# Mutating an antibody against the RelE toxin

An aspartate sits between a serine and a glycine in a loop of RelE, an addiction module toxin from Lactobacillaceae. It belongs to a patch where acidic loops lie alongside helices, and that patch is the site for an antibody Fv, a pair of heavy and light variable domains. All structures and binding effects here are computed rather than measured, so they may be mistaken.

Target sequence: MYAVKYEPQFKKDYKKFKKDHPELIKDFKNTVNQLVNKGKVGDGYDLHPLDKRGGNCSGHFDYHLSDGKVDVVVIYKPHKTNPIIRLVRIGNHGDLFEGKETY

Starting antibody: VH: EVQLVESGGGLVQPGGSLRLSCAASGFTFSNYTMNWVRQAPGKGLEWVSYISPLSSLIYYADSVKGRFTISRDNAKNSLYLQMNSLRAEDTAVYYCARLTRLRHGGRSGLVFDYWGQGTLVTVSS VL: DIVMTQSPLSLPVTPGEPASISCRSSQSLVNSQGNNLLDWYLQKPGQSPQLLIYLVSYRASGVPDRFSGSGSGTDFTLKISRVEAEDVGVYYCMQSLKGFTFGQGTRLEIK

Co-folded model of the target and the binder:
Amino acid sequence: MYAVKYEPQFKKDYKKFKKDHPELIKDFKNTVNQLVNKGKVGDGYDLHPLDKRGGNCSGHFDYHLSDGKVDVVVIYKPHKTNPIIRLVRIGNHGDLFEGKETY
Amino acid sequence: EVQLVESGGGLVQPGGSLRLSCAASGFTFSNYTMNWVRQAPGKGLEWVSYISPLSSLIYYADSVKGRFTISRDNAKNSLYLQMNSLRAEDTAVYYCARLTRLRHGGRSGLVFDYWGQGTLVTVSS
Amino acid sequence: DIVMTQSPLSLPVTPGEPASISCRSSQSLVNSQGNNLLDWYLQKPGQSPQLLIYLVSYRASGVPDRFSGSGSGTDFTLKISRVEAEDVGVYYCMQSLKGFTFGQGTRLEIK
């Protein structure tokens, strides 16, 4: 069992996500349940470690809650040694990656 | 091993209905977006419909909107296509296809990585 | 809507010789991150389609290195450096920027 913690920016992102994509709330909660029980989401969510230069993404992962016309991404950071996962961002892929460094 | 097996095709008159099924195995079906893609005899591929893992997002090609309904039963690992008001131009092999994201060097795109063998629907008087 | 146009539609090739297939889109396939969302599929006789190339130029798992893809924007090319008998089939390009649209297909045949 993993503890899931929410970063302050995630809480702001989540308010926008609920407003923009209320239909995906159930899907998001399902992925949080997978994180709690298994420490990761399943293969269909395209889990990917974030490697990068120019930004601090070491130890971060993303997964796609949805794909296609609506492309919503969740970014999280697992703790190195403890069963703790921090949710960092949620939102439209373009909004999270195009406009700003956020992690 | 990932497997997708379509069934329910057959001969039907114009205006009739058919229900296609796709049985999935070898992966966690409820985590994947699923699609129907069709191919008229001797013709190319045409995307038909899209359904997200929990059925929250559903899309149709304009040619089938209002006539076809995609659905899934995650408890049965099954994808469905209800086809109503069938027309001669709906004659095709119908493929069940799994959508996934592939990555390379920080880039990614959506692809159909597994396809069933297809089921033939013939709409003829 | 994005229209995908392939040429040639029929491509007879002598084994051991190169082949080249063109795909054009009616709109740029570059997304907001600068990625060209263009893929290639192969449908061998009597089989379902299979992924060949993704993101213009990257080979799917198990695809031989004689296959290569190139292009950007609206113009894309698939090349086979030395055609083998097992390469016979219909090749489709597909865009995934706005929904999914396949080209009309290029039938590669051995002369």

Numbering runs sequentially along each chain. Antibody residues are marked heavy or light, and all others belong to RelE. Each trial is compared with the current lead, initially the starting antibody, which the model cannot place on the target with confidence.

## Heavy G106N

Heavy G106 lies in CDR-H3, the heavy chain's third binding loop, and has no reliable contacts. In the model, does asparagine here tighten or loosen the complex?

It loosens the modelled complex, and the mutation is dropped. Asparagine adds a polar side chain and restricts the backbone, but the antibody's position remains uncertain, so no contact explains the loss.

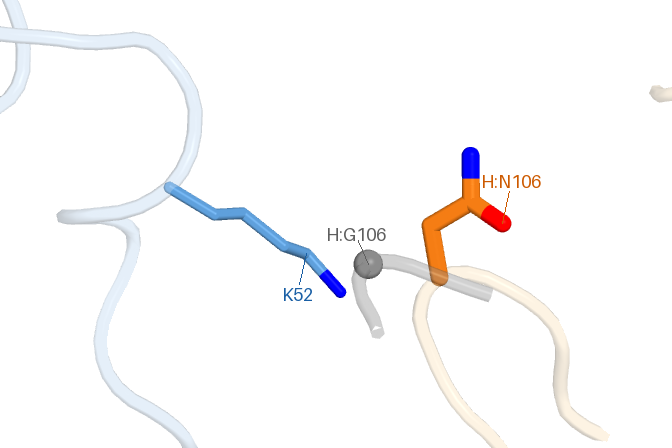
Heavy G106N near target K52, with the old side chain in gray, the new one in orange and target residues in blue. Only one of the repeated predictions is pictured each time, with dashes for its possible hydrogen bonds; the text goes by what most predictions agree on, which may be fewer bonds.

## Heavy S56Y

Heavy S56 is a small polar residue in CDR-H2, also without an established partner. Does a bulky tyrosine weaken predicted binding?

Yes, it does, and serine stays. The variant has no dependable placement either. The ring may be too large here, though that is only a guess.

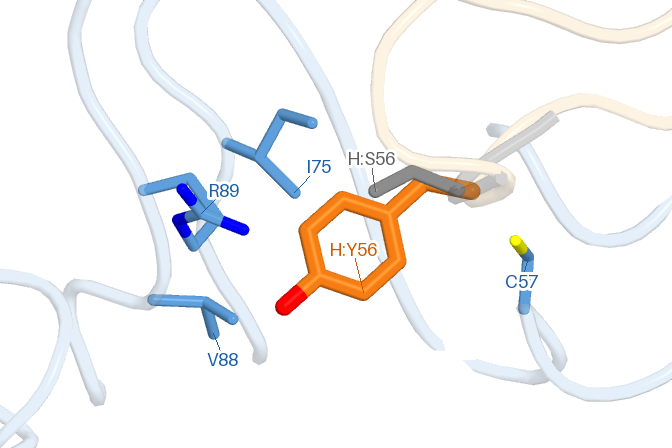
Heavy S56Y near target C57, I75, V88 and R89, with the old antibody laid onto the new pose.

## Heavy S56L

Say we give heavy S56, its contacts still unknown, a leucine instead. Is that a predicted gain, a loss or no real change?

A predicted loss, so it is set aside. No trustworthy complex emerges. Both replacements are larger and greasier than serine, which suggests that a small polar group suits this position.

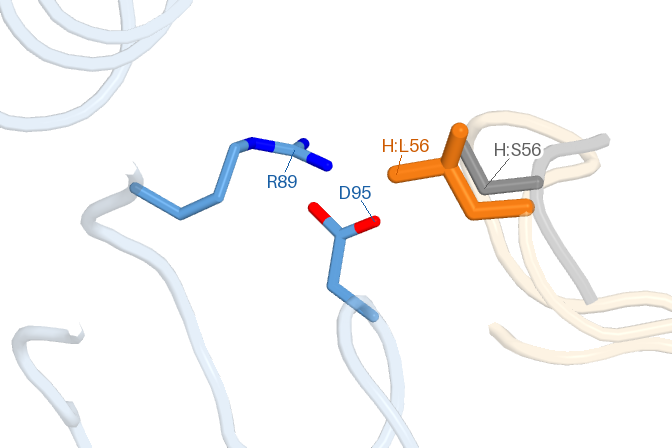
Heavy S56L near target R89 and D95, with the old antibody laid onto the new pose.

## Heavy Y32S

Heavy Y32 is an aromatic residue in CDR-H1 with no assignable contacts. Does shrinking it to serine weaken the modelled interaction?

Yes, the modelled interaction weakens, and the current lead stands. The antibody still has no settled position. Removing the ring perhaps takes away surface that could rest against the target.

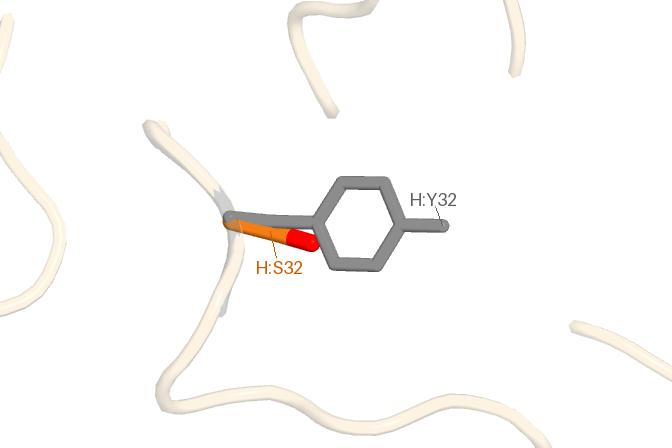
Heavy Y32S, with the old antibody laid onto the new pose and no target residue close enough to draw.

## Heavy L54I

Heavy L54, in CDR-H2, has no dependable partners at this stage. Does isoleucine, its isomer, favour or disfavour predicted binding?

It disfavours predicted binding and is not kept. There is no reliable interface to inspect. Isoleucine is similarly hydrophobic but branches closer to the backbone, so shape may matter here.

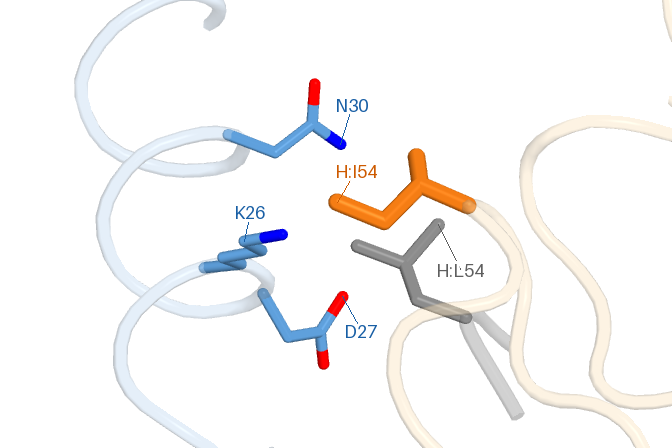
Heavy L54I beside target K26, D27 and N30.

## Light S32K

Light S32 sits in CDR-L1, with no firm contacts to lose. Does lysine leave predicted binding intact?

No, it impairs predicted binding, and the starting antibody remains the current lead. Positive charge might seem a match for an acidic site, but the placement stays uncertain and the cause of the loss is unclear.

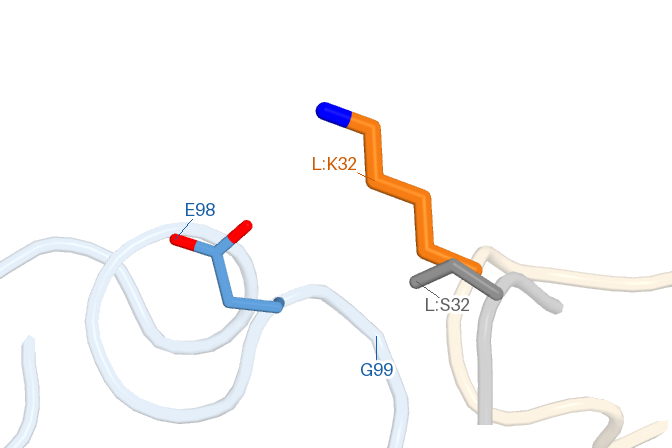
Light S32K near target E98 and G99.

## Heavy Y32W

Back in CDR-H1, heavy Y32 still has no defined partner. Does tryptophan tighten or loosen the computed complex?

It tightens the computed complex greatly, and this variant becomes the current lead. The model now places the antibody with confidence. Heavy W32 lies against D43 and G44 and forms a hydrogen bond to D43.

Glycine has no side chain, so it leaves backbone open for a broad ring to cover. With serine worse than tyrosine and tryptophan far better, the likely lesson is that this position rewards a large, flat surface.

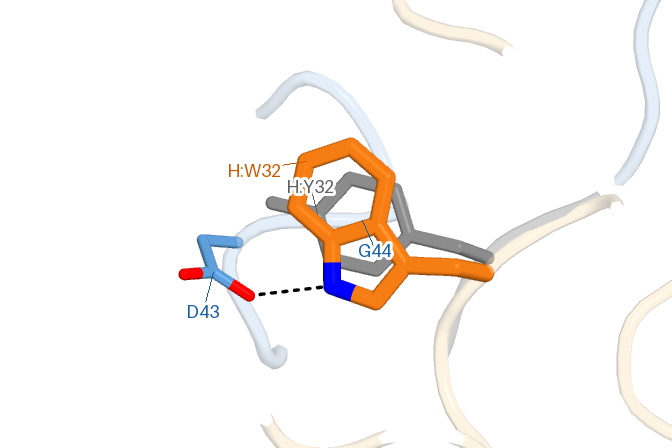
Heavy Y32W against target D43 and G44.

## Heavy Y59L

In the current lead, heavy Y59 of CDR-H2 rests against K69. Does leucine weaken predicted binding?

Yes, sharply, so tyrosine stays. The model can no longer position the antibody reliably. An aromatic face can support the long side chain of a lysine, and the shorter, branched leucine probably makes a poor substitute.

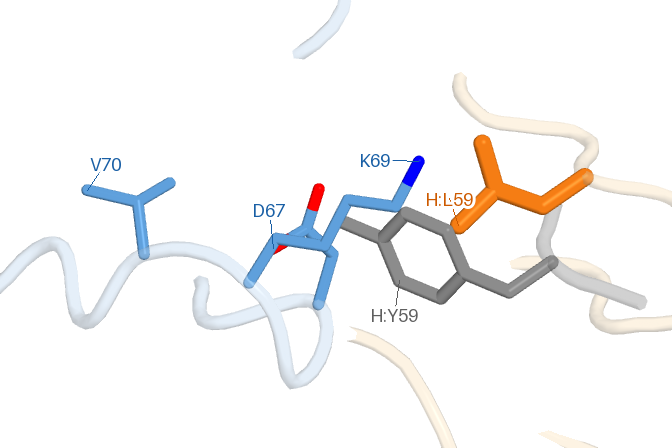
Heavy Y59L near target D67, K69 and V70.

## Heavy L54K

Heavy L54 now nestles against K26, D27 and N30 on a target helix, and its backbone hydrogen-bonds to K26. Say we put lysine there. Does the model expect a gain, a loss or no real change?

It expects a large loss, and the mutation is discarded. The complex becomes uncertain. Lysine could in principle pair with D27, but it also brings positive charge close to K26. Since isoleucine fared poorly in the starting antibody too, leucine's particular shape may be what counts.

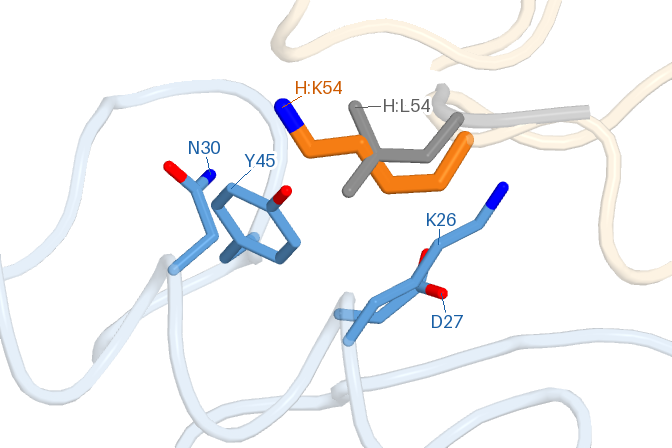
Heavy L54K near target K26, D27, N30 and Y45, with the variant laid onto the earlier design's pose.

## Heavy L110F

Heavy L110, in CDR-H3, leans on D67, the aspartate between serine and glycine. Does phenylalanine weaken the predicted interaction?

Yes, the predicted interaction is much weaker, and leucine is retained. No well-defined complex survives. Both side chains are hydrophobic, so the likelier problem is that the larger, rigid ring crowds the D67 loop.

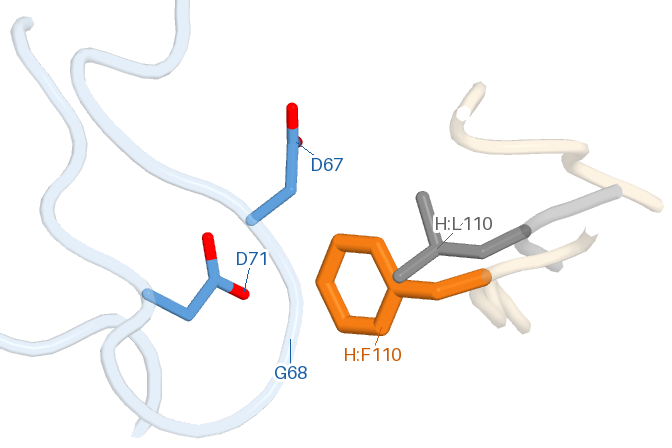
Heavy L110F near target D67, G68 and D71.

## Heavy R103S

Heavy R103, also in CDR-H3, forms a salt bridge with D46 and both touches and hydrogen-bonds to H48. Does serine favour or disfavour binding in the model?

It strongly disfavours modelled binding, leaving the current lead unchanged. The antibody loses its defined position. Serine has neither arginine's charge nor its reach, so it presumably cannot hold these two loop residues.

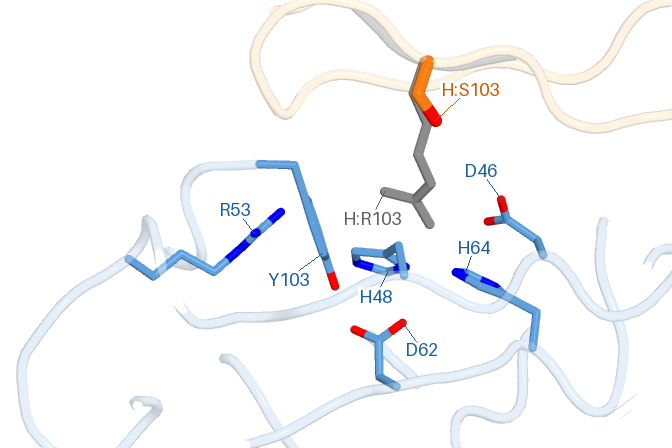
Heavy R103S near target D46, H48 and H64, with the variant laid onto the earlier design's pose.

## Heavy Y50V

Heavy Y50 of CDR-H2 makes a hydrogen bond to the backbone of D67. Does valine leave predicted binding intact?

No, it badly impairs predicted binding and is not carried forward. The placement is again unreliable. Valine is short and has no hydroxyl to offer that backbone, although the lost ring could matter as much as the lost bond.

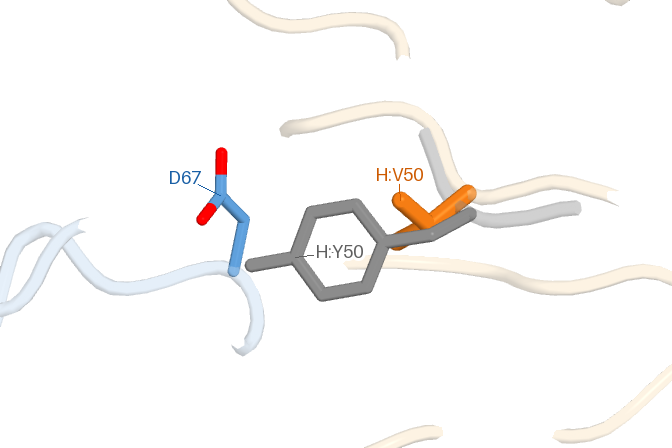
Heavy Y50V near target D67.

## Heavy R101Y

Heavy R101, in CDR-H3, forms salt bridges with D46 and D67 while lying against D46 and H64. Does tyrosine tighten or loosen the modelled complex?

It loosens the modelled complex drastically, so arginine stays. No credible arrangement remains. Tyrosine offers bulk and a hydroxyl but no positive charge, which probably leaves the two aspartates without a shared counterion.

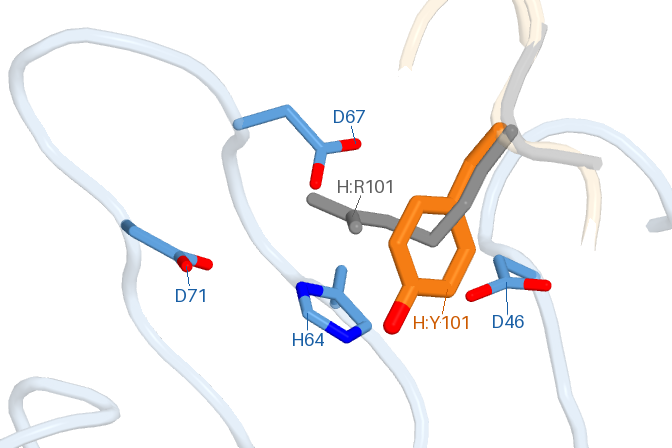
Heavy R101Y near target D46, H64, D67 and D71, with the variant laid onto the earlier design's pose.

## Heavy P53K

Heavy P53, in CDR-H2, only grazes Y45. Does lysine weaken predicted binding?

No, it strengthens predicted binding, and the variant carrying heavy Y32W + P53K becomes the current lead. Heavy K53 lies along Y45 and forms a salt bridge with D67. Lysine's two parts plausibly explain the gain: a hydrocarbon stem for the ring and a charged tip for the acid.

The rest of the interface adjusts. Heavy R103 now also presses against D46, while two hydrogen bonds disappear, one between heavy N31 and Q34 and one between the heavy L54 backbone and K26.

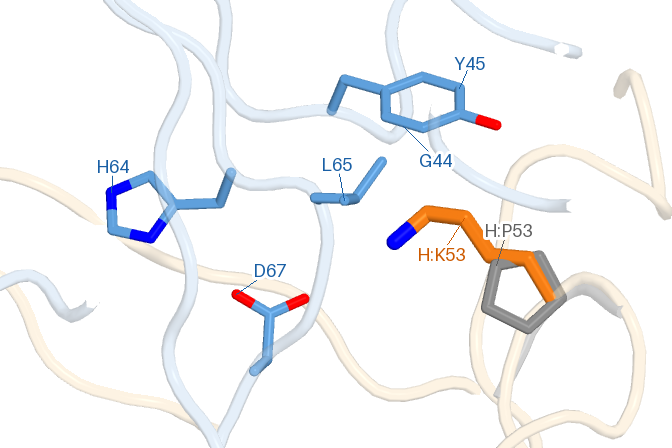
Heavy P53K near target G44, Y45, H64, L65 and D67.

## Light Q33Y

Light Q33, in CDR-L1, hydrogen-bonds to H93. Say we swap in tyrosine. Is the prediction a gain, a loss or no real change?

No real change is predicted, so the current lead keeps its glutamine. Light Y33 preserves the hydrogen bond and also lies against H93, G99, K100 and E101. The contacts do not explain why this extra surface earns nothing, but they show that touching more of the target need not improve a design.

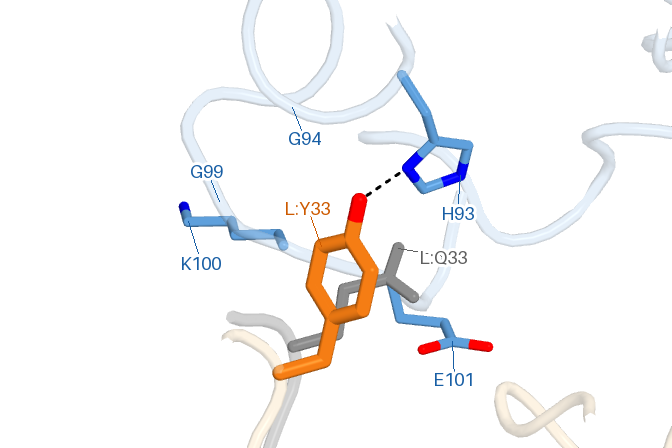
Light Q33Y near target H93, G99, K100 and E101.

## Heavy L54N

Heavy L54 still sits against K26, D27 and N30, now without its backbone hydrogen bond. Does asparagine, similar in size but polar, weaken the computed interaction?

Yes, the computed interaction weakens severely, and the mutation is dropped. The model loses confidence in the placement. Isoleucine, lysine and asparagine have each fared worse than leucine, albeit in different backgrounds, which suggests that this helix prefers both leucine's shape and its nonpolar surface.

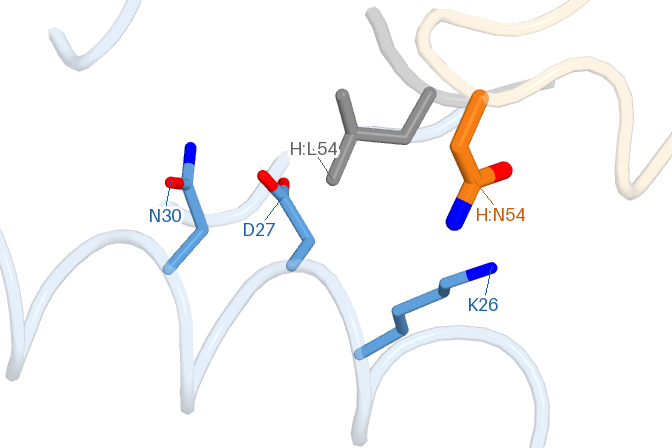
Heavy L54N beside target K26, D27 and N30.

## The resulting antibody

The best design carries heavy Y32W + P53K. It has a confidently modelled interface and is predicted to bind far better than the starting antibody.

Final sequence: VH: EVQLVESGGGLVQPGGSLRLSCAASGFTFSNWTMNWVRQAPGKGLEWVSYISKLSSLIYYADSVKGRFTISRDNAKNSLYLQMNSLRAEDTAVYYCARLTRLRHGGRSGLVFDYWGQGTLVTVSS VL: DIVMTQSPLSLPVTPGEPASISCRSSQSLVNSQGNNLLDWYLQKPGQSPQLLIYLVSYRASGVPDRFSGSGSGTDFTLKISRVEAEDVGVYYCMQSLKGFTFGQGTRLEIK

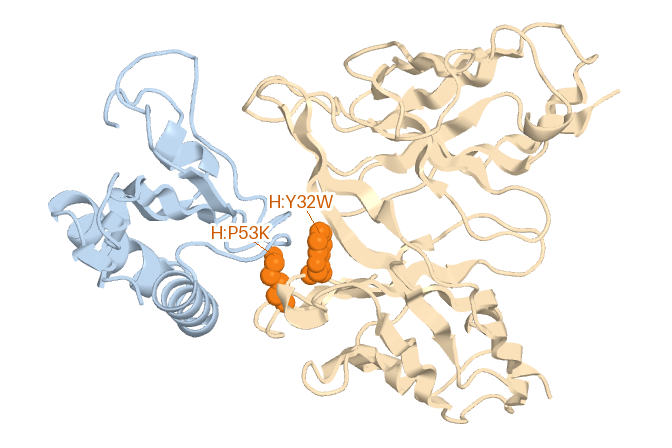
The whole final complex, with the target in pale blue, the antibody in pale orange and the side chains that differ from the start as orange spheres.

## What RelE wants from a binder

The predictions favour long, positively charged side chains facing the acidic loops. Heavy R101 pairs with D46, D67 and D71 and hydrogen-bonds to H64. Heavy R103 holds D46 and H48, and heavy K53 reaches D67 across Y45. The charge apparently has to be well placed, since lysine at heavy 54 or light 32 is predicted to weaken binding.

Around those charges, the model favours aromatic rings: tryptophan at heavy 32 over D43 and G44, tyrosine at heavy 50 for the D67 backbone, and tyrosine at heavy 59, which met K69 when it was tested. It prefers leucine at heavy 54 against the helix and at heavy 110 beside D67.

A small polar residue seems to suit heavy 56, where serine ends up hydrogen-bonded to D27 and the E23 backbone. Heavy N31 rests on Y45 and heavy L57 on E23, L24 and V70, though neither was mutated. Light 33 can reach H93 with either glutamine or tyrosine.

The predictions argue against neutralizing either arginine, trading the heavy-chain rings for smaller side chains, adding bulk at heavy 56 or 110, and assuming that a similar-looking residue can replace heavy L54.